# Designing a minibinder against a FabZ family dehydratase

The target is a 3-hydroxyacyl-ACP dehydratase of the FabZ family from Paenibacillus.

Target sequence: MHIVESPKLHILEKTPQEILKQAPPFLFIDRVLRFDGKELECVKHLAYNEPYFAGHFPGEPIVPGVLMIEMAAQASMLLSIALEGSEITEPRIGYLVRTQDFRFYNPGRPGDSLHILVQMKERVGHYHTTKAVLINGQTGAKLGKGELTFFLPEGLG

Starting binder: GSSDDVEVEVLEPPRISLTLLSDDGKTKRYKVKVEAKYKIAGEEIDAEIEFEMPVPADKVHIVLAEAQLAWERFFDNHGAI

All structures and binding outcomes here are computed predictions, and none has been measured.

1. True or false: Val6Gly and Gly79Leu would cost the binder some binding. Binder Val6 rests on target Tyr95, and binder Gly79 shares a backbone hydrogen bond with target Leu96. Prediction: False; it gains binding, and this mutant becomes the baseline. Leu79 keeps the bond and adds packing on target Tyr95 and Val97, which probably outweighs the contact lost at position 6.

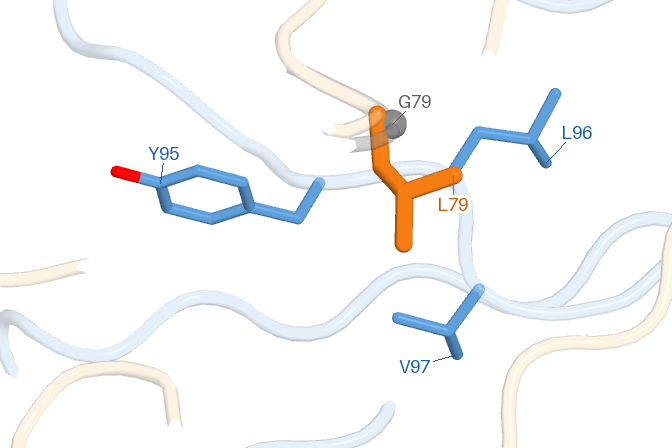
Gly79Leu beside target Tyr95, Leu96 and Val97, with the old side chain gray, the new orange and target residues blue. Each close-up shows one of several predicted models, with close polar atoms joined by dashes; only those that persist from model to model count as bonds in the text.

2. Do Ile40Trp, Phe51Met, Pro54Trp and Ile81Tyr improve binding? Ile40 touches target Tyr95 and Phe151, while Pro54 grazes target Phe104. Phe51 sits among target Val66, Ile69, Phe102 and Phe104, and Ile81 among target Ala73, Met77, Leu96 and Phe150. Prediction: No, binding is far worse. Most contacts survive, and Trp40 and Tyr81 even add hydrogen bonds, so the contacts do not explain the drop.

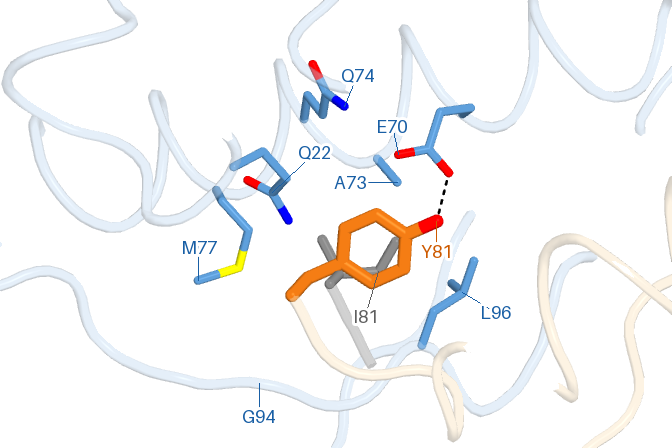
Ile81Tyr among target Glu70, Ala73, Gln74 and Met77.

3. What is the expected outcome of Pro54Gly, Glu66Phe, Leu69Phe and Leu79Met? In the binder's helix, Glu66 hydrogen-bonds to target His56 and the backbone of Gly65 and Val66, while Leu69 touches target Pro64 and Val66. Prediction: Probably much weaker binding. Phe66 lies against target His56 and Pro64 but cannot make those bonds, Phe69 loses contact, and Met79 drops the backbone bond to target Leu96. Any of these losses could contribute.

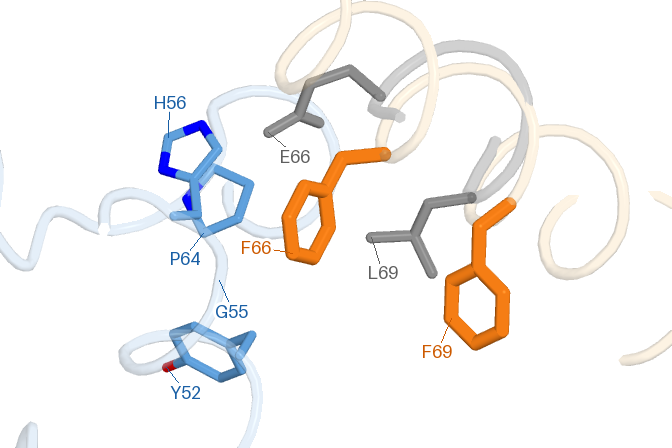
Glu66Phe and Leu69Phe near target His56 and Pro64, with the old binder overlaid on the new pose.

4. True or false: Arg29Glu, Ala41Arg and Ile81Val would weaken binding. Arg29 grazes target Phe104, Ala41 touches target Pro153, and Ile81 tucks the binder's tail against target Met77 and Phe150. Prediction: False; binding is retained, and the baseline stands. Val81 loses target Phe150 but keeps its other contacts, while Glu29 forms a salt bridge with target Arg103. The changes may offset each other.

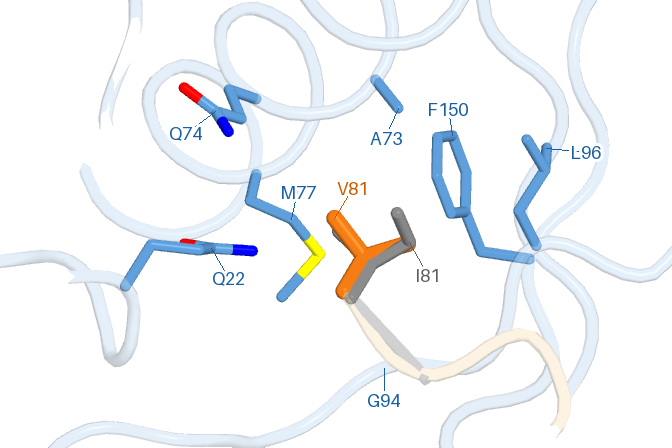
Ile81Val among target Ala73, Met77, Leu96 and Phe150.

5. Do Asp46Glu, Glu50Arg and Glu66Lys improve binding? On the binder's fourth strand, Asp46 brushes target Val97 and Arg98, and Glu50 hydrogen-bonds to target Thr99. Glu66 holds the target backbone at Gly65 and Val66. Prediction: No, binding is far worse. The strand contacts persist, but Lys66 finds no stable partner. Target Gly65 and Val66 begin a helix, where exposed backbone NH groups favor negative charge, so the reversal at 66 is the likeliest cause.

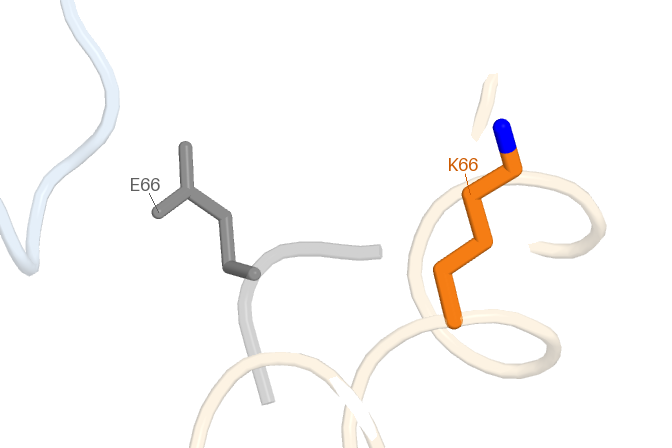
Glu66Lys, with the old binder overlaid on the new pose.

6. What should we expect from Glu48Asp and Ile62Val? Glu48 pairs its backbone with target Val97 and Thr99, and Ile62 leans on target Phe57. Prediction: Probably unchanged binding, so neither is kept. Both shorter residues preserve these contacts. Position 48 bonds through its main chain, which likely makes side-chain length unimportant.

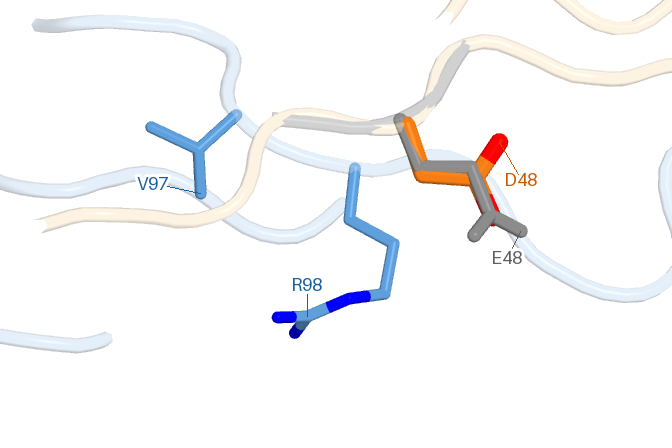
Glu48Asp beside target Val97 and Arg98.

7. True or false: Ala47Phe and Glu66Asn would cost some binding. Ala47 only skims target Val97, whereas Glu66 caps the target helix. Prediction: True, binding weakens. Phe47 settles against target Val97, but Asn66 merely grazes target Gly55 and His56, and binder Leu69 loses its packing. Asparagine, shorter and uncharged, seems unable to replace the cap.

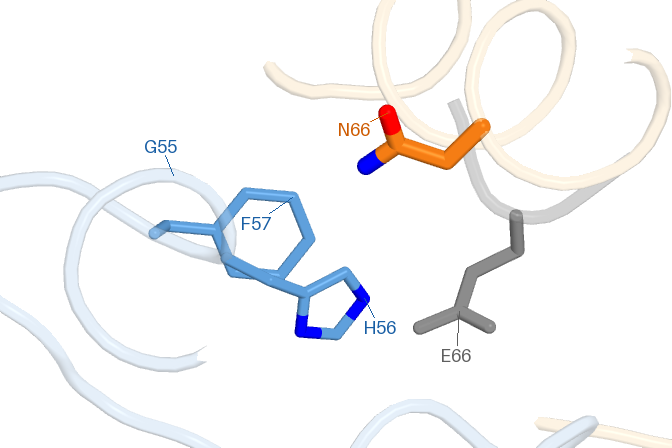
Glu66Asn near target Gly55, His56 and Phe57, with the old binder overlaid on the new pose.

8. Do Arg29Tyr and Phe74Tyr improve binding? Arg29 lies at the fringe by target Phe104, while Phe74, in the binder's helix, contacts target Val66, Ile69, Glu70 and Leu96. Prediction: No, they are roughly neutral and are not kept. Tyr29 makes no lasting contact, and Tyr74 adds hydrogen bonds to target Glu70. Those bonds may only repay the cost of taking a hydroxyl out of water.

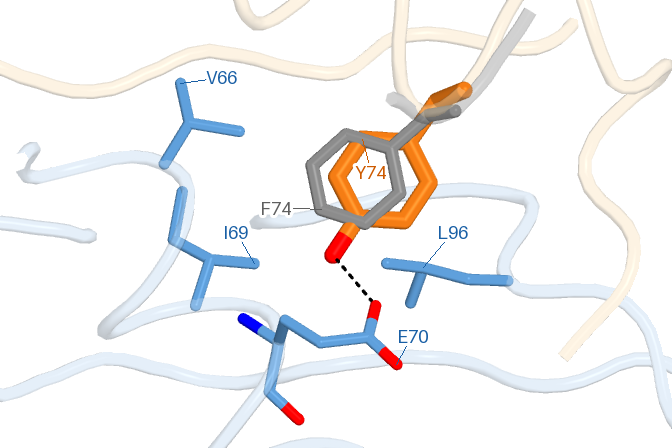
Phe74Tyr among target Val66, Ile69, Glu70 and Leu96.

9. What is the expected outcome of Leu69Arg, Ala70Gly and Ile81Val? Leu69 and Ala70 both touch target Val66, and Ile81 occupies the pocket by target Met77. Prediction: Probably diminished binding. Arg69 disengages, Gly70 hardly reaches target Val66, and binder Glu66 loses its bonds to target His56 and Gly65. Since mutant 4 tolerates Val81, the two helix substitutions are the stronger suspects.

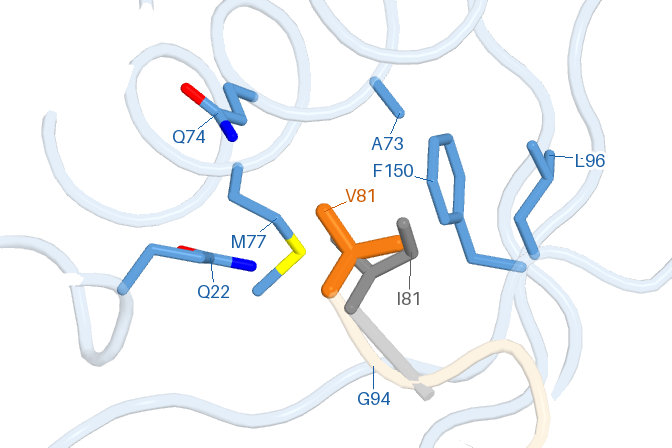
Ile81Val near target Ala73, Gln74 and Met77.

10. True or false: Ser2Asn, Gly6Val, Arg73Leu and Ala80Lys would weaken binding. Ser2 and Gly6 have no regular partners, Arg73 touches target Val66 and forms a salt bridge with target Glu70, and Ala80 meets target Tyr95. Prediction: False; it gains binding and becomes the baseline. Leu73 gives up the salt bridge but packs against target Phe26, Val66 and Glu70, while Lys80 and the restored Val6 touch target Tyr95. Extra nonpolar contact may help, though no substitution is isolated.

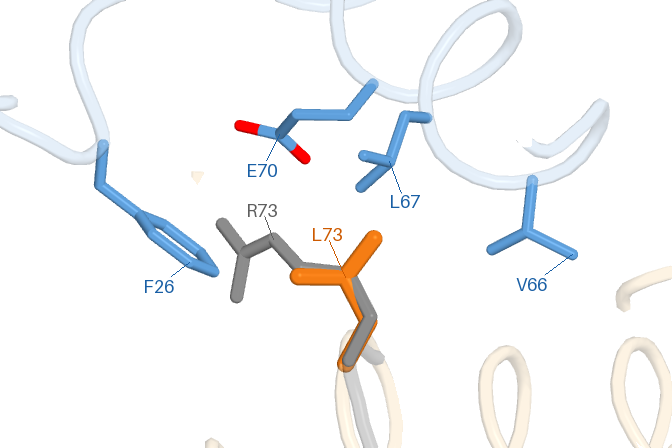
Arg73Leu among target Phe26, Val66, Leu67 and Glu70.

11. Do Arg29Thr, Ala47Val and His61Trp improve binding? Arg29 and Ala47 graze target Phe104 and Val97 respectively, and His61 has no consistent contact. Prediction: No, they are roughly neutral, and the baseline stays. Val47 now presses on target Val97 and Trp61 on target Phe57, but binder Leu79 lets go of Val97. Packing appears to be mostly redistributed.

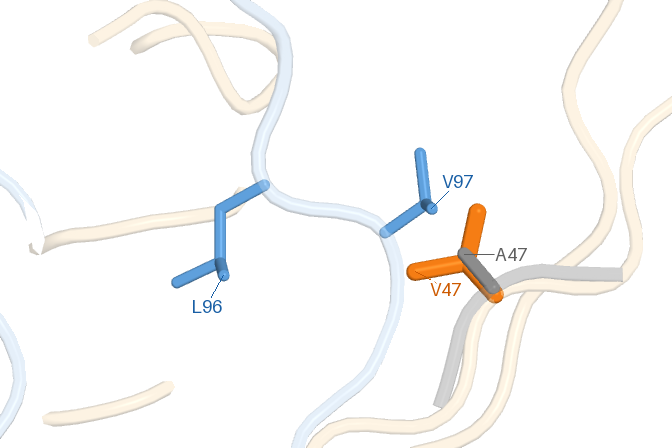
Ala47Val beside target Leu96 and Val97.

12. What should we expect from Ala47Val and His78Lys? Ala47 skims target Val97, and His78, in the binder's tail, skims target Tyr95. Prediction: Probably unchanged binding, so the mutant is set aside. Lys78 stays peripheral. Val47 again gains target Val97 as binder Leu79 loses it, plausibly an even trade.

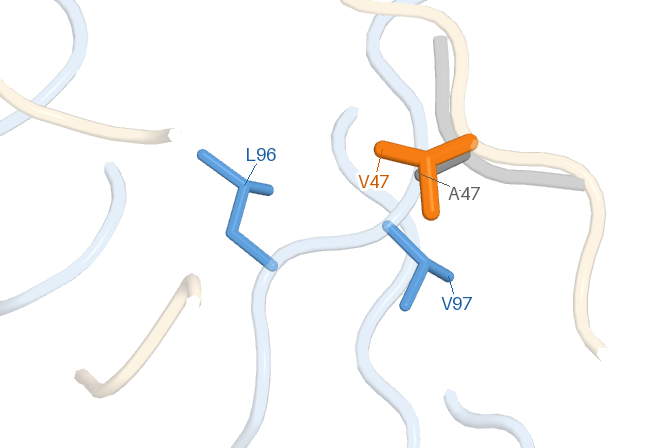
Ala47Val with target Leu96 and Val97.

13. True or false: Phe51Ile, Glu66Phe, Lys80Trp and Ile81Gln would cost some binding. Phe51 and Ile81 fill nonpolar sites, Glu66 caps the target helix, and Lys80 rests on target Tyr95. Prediction: True, and the loss is large. The binder shifts, Ile51 misses target Phe102, and the cap disappears. Trp80 moves onto target Met77 and Gly94, while Gln81 leaves the pocket, which probably suits a polar amide poorly.

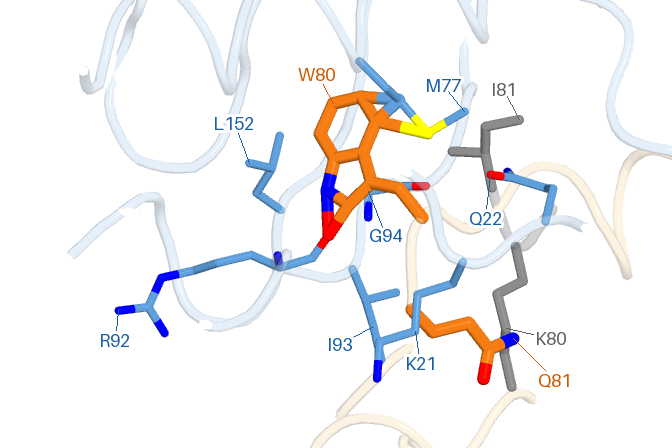
Ile81Gln and Lys80Trp near target Lys21, Met77, Ile93 and Gly94, with the old binder overlaid on the new pose.

14. Do Ile40Gly, Phe51Tyr, Leu69Tyr and Leu73Gln improve binding? Ile40 covers target Tyr95 and Phe151, and the other three surround target Val66. Prediction: No, binding is far worse. Tyr51 adds a hydrogen bond to the backbone of target Val66, but Gly40 scarcely reaches its partners, Tyr69 disengages, and Gln73 keeps only target Phe26. Losing so much hydrophobic packing is a plausible cause.

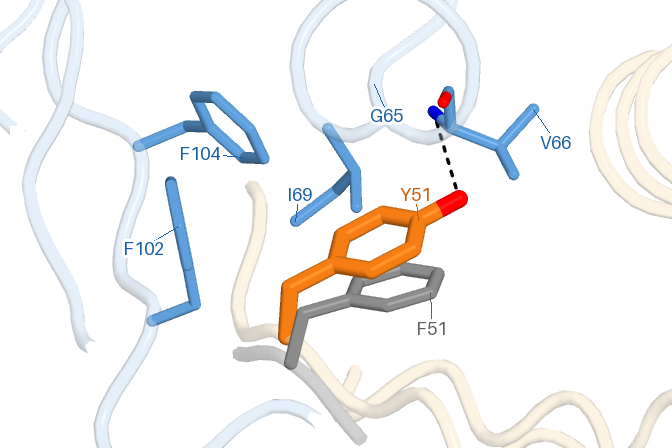
Phe51Tyr among target Val66, Ile69, Phe102 and Phe104.

15. What is the expected outcome of Glu52Gln, Glu66Phe, Phe74Tyr and Ile81Leu? Glu52 pairs with the backbone of target Phe102 and Phe104 and forms a salt bridge with target Arg103. Glu66 supplies the cap, and Phe74 and Ile81 supply nonpolar packing. Prediction: Probably much weaker binding. Tyr74 and Leu81 stay engaged, but Gln52 loses the salt bridge and one backbone bond, and Phe66 cannot cap. The missing polar contacts likely matter most.

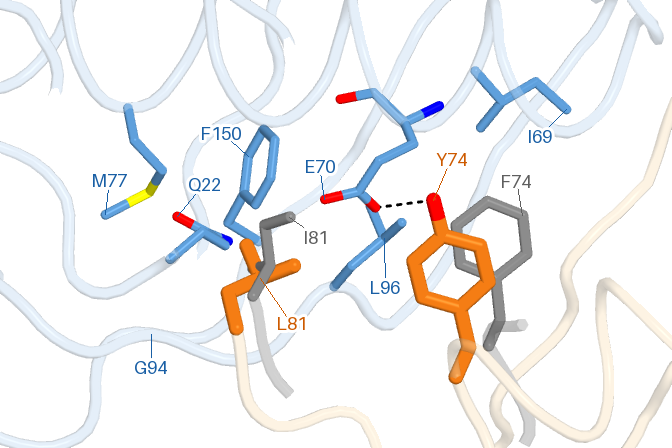
Ile81Leu and Phe74Tyr near target Glu70, Met77, Leu96 and Phe150.

16. True or false: Ala47Val and His61Trp would weaken binding. Ala47 lightly touches target Val97, and His61 has no regular partner. Prediction: False; binding is retained, and the baseline stands. The new contacts with target Val97 and Phe57 match mutant 11, suggesting that Arg29Thr hides no benefit there.

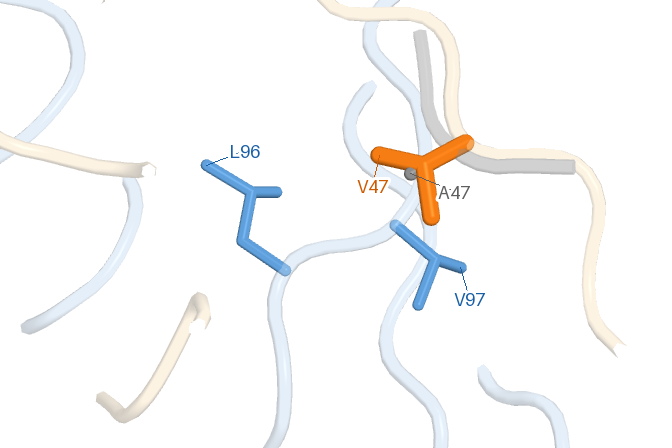
Ala47Val next to target Leu96 and Val97.

17. Do Leu18Ile, Ala47Val and Trp71Ile improve binding? Ala47 brushes target Val97, while Leu18, on the binder's second strand, and Trp71, in its helix, make no lasting target contact. Prediction: Yes, and this mutant becomes the baseline. Val47 meets target Val97, as it does in three neutral mutants, and neither isoleucine engages the target. They may act through the binder's own packing, since binder Ala41 now reaches target Pro153 and binder Leu73 reaches target Leu67.

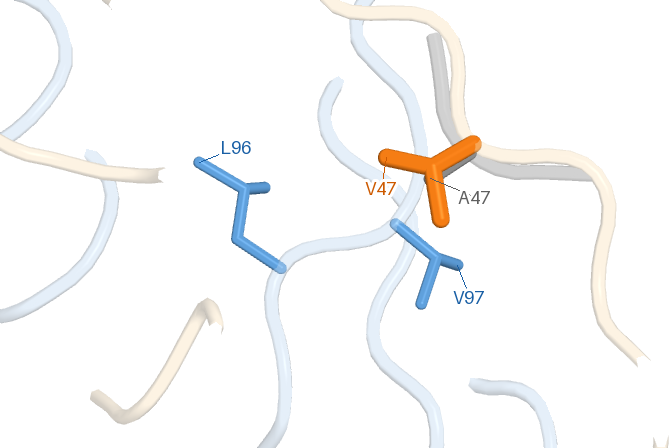
Ala47Val alongside target Leu96 and Val97.

18. What should we expect from Arg29Phe, Phe51Ser and Phe74Leu? Arg29 grazes target Phe104, and both phenylalanines press on target Val66 and Ile69. Prediction: Probably far weaker binding. No reliable bound arrangement emerges, so new contacts cannot be assigned. Removing both rings may hollow out the hydrophobic center of the interface.

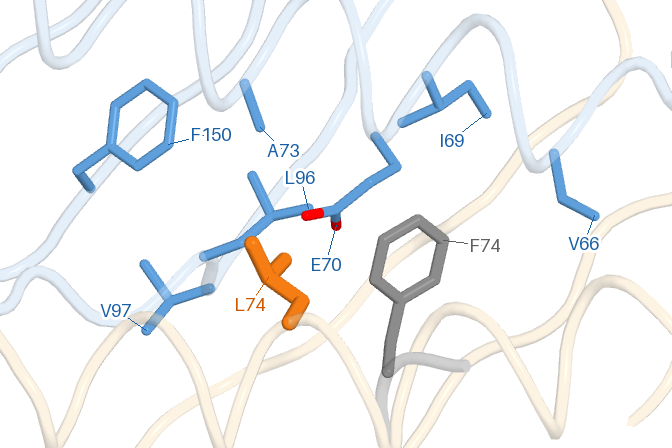
Phe74Leu near target Val66, Ile69 and Leu96, with the mutant overlaid on the earlier pose.

19. True or false: Glu48Lys, Glu50Asp and Leu69Gln would cost some binding. Glu48 and Glu50 make backbone hydrogen bonds along the target strand around Thr99, and Leu69 covers target Pro64 and Val66. Prediction: False; binding is retained, and the baseline stays. The strand bonds survive even a charge reversal, presumably because they rely on the main chain. Gln69 makes only light contact, so leucine there appears dispensable.

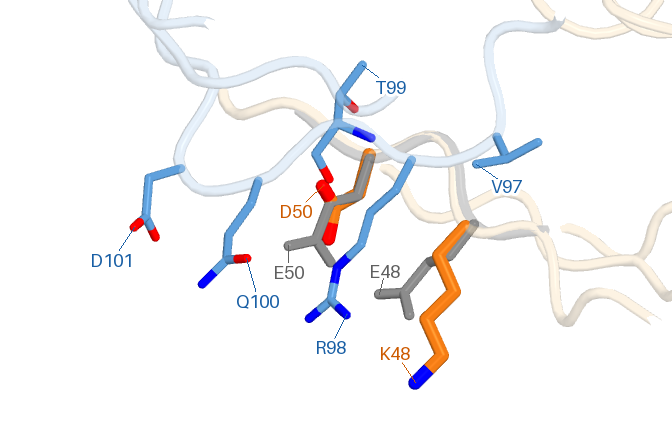
Glu48Lys and Glu50Asp along target Val97, Arg98 and Thr99.

The best design is mutant 17, which is predicted to bind far better than the start. It carries Ser2Asn, Leu18Ile, Ala47Val, Trp71Ile, Arg73Leu, Gly79Leu and Ala80Lys, with position 6 back to valine.

Final binder: GNSDDVEVEVLEPPRISITLLSDDGKTKRYKVKVEAKYKIAGEEIDVEIEFEMPVPADKVHIVLAEAQLAIELFFDNHLKI

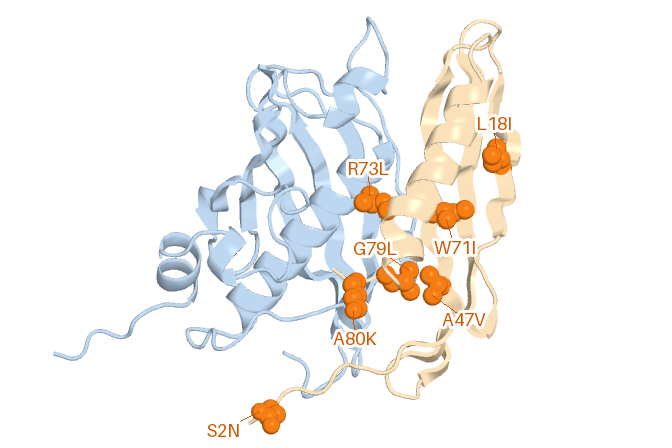
The final complex, with the target pale blue, the binder pale orange and side chains that differ from the start as orange spheres.

The predictions favor a binder that pairs its backbone with the target's, using binder positions 48 to 52 along target Val97 to Phe104, and positions 79 and 81 at target Leu96 and Gly94. Side chains at 48 and 50 have some freedom, while binder Glu52 adds a salt bridge to target Arg103. The clearest preference is for glutamate at binder position 66, capping the target helix. Every mutant that replaces it, with phenylalanine, lysine or asparagine, is predicted to bind worse, although each carries other substitutions too.

Around these bonds, the predictions favor nonpolar binder side chains: Phe51 and an aromatic ring at 74 against target Val66 and Ile69, isoleucine or valine at 81 by target Met77, and Ile40 and Leu79 on target Tyr95. Leucine also suits position 73. They argue against removing both central rings, stripping the side chain from 40, or placing glutamine at 81 or an aromatic residue or arginine at 69, though these warnings all come from combined substitutions. Extra packing at binder positions 47 and 61 brings no predicted gain by itself.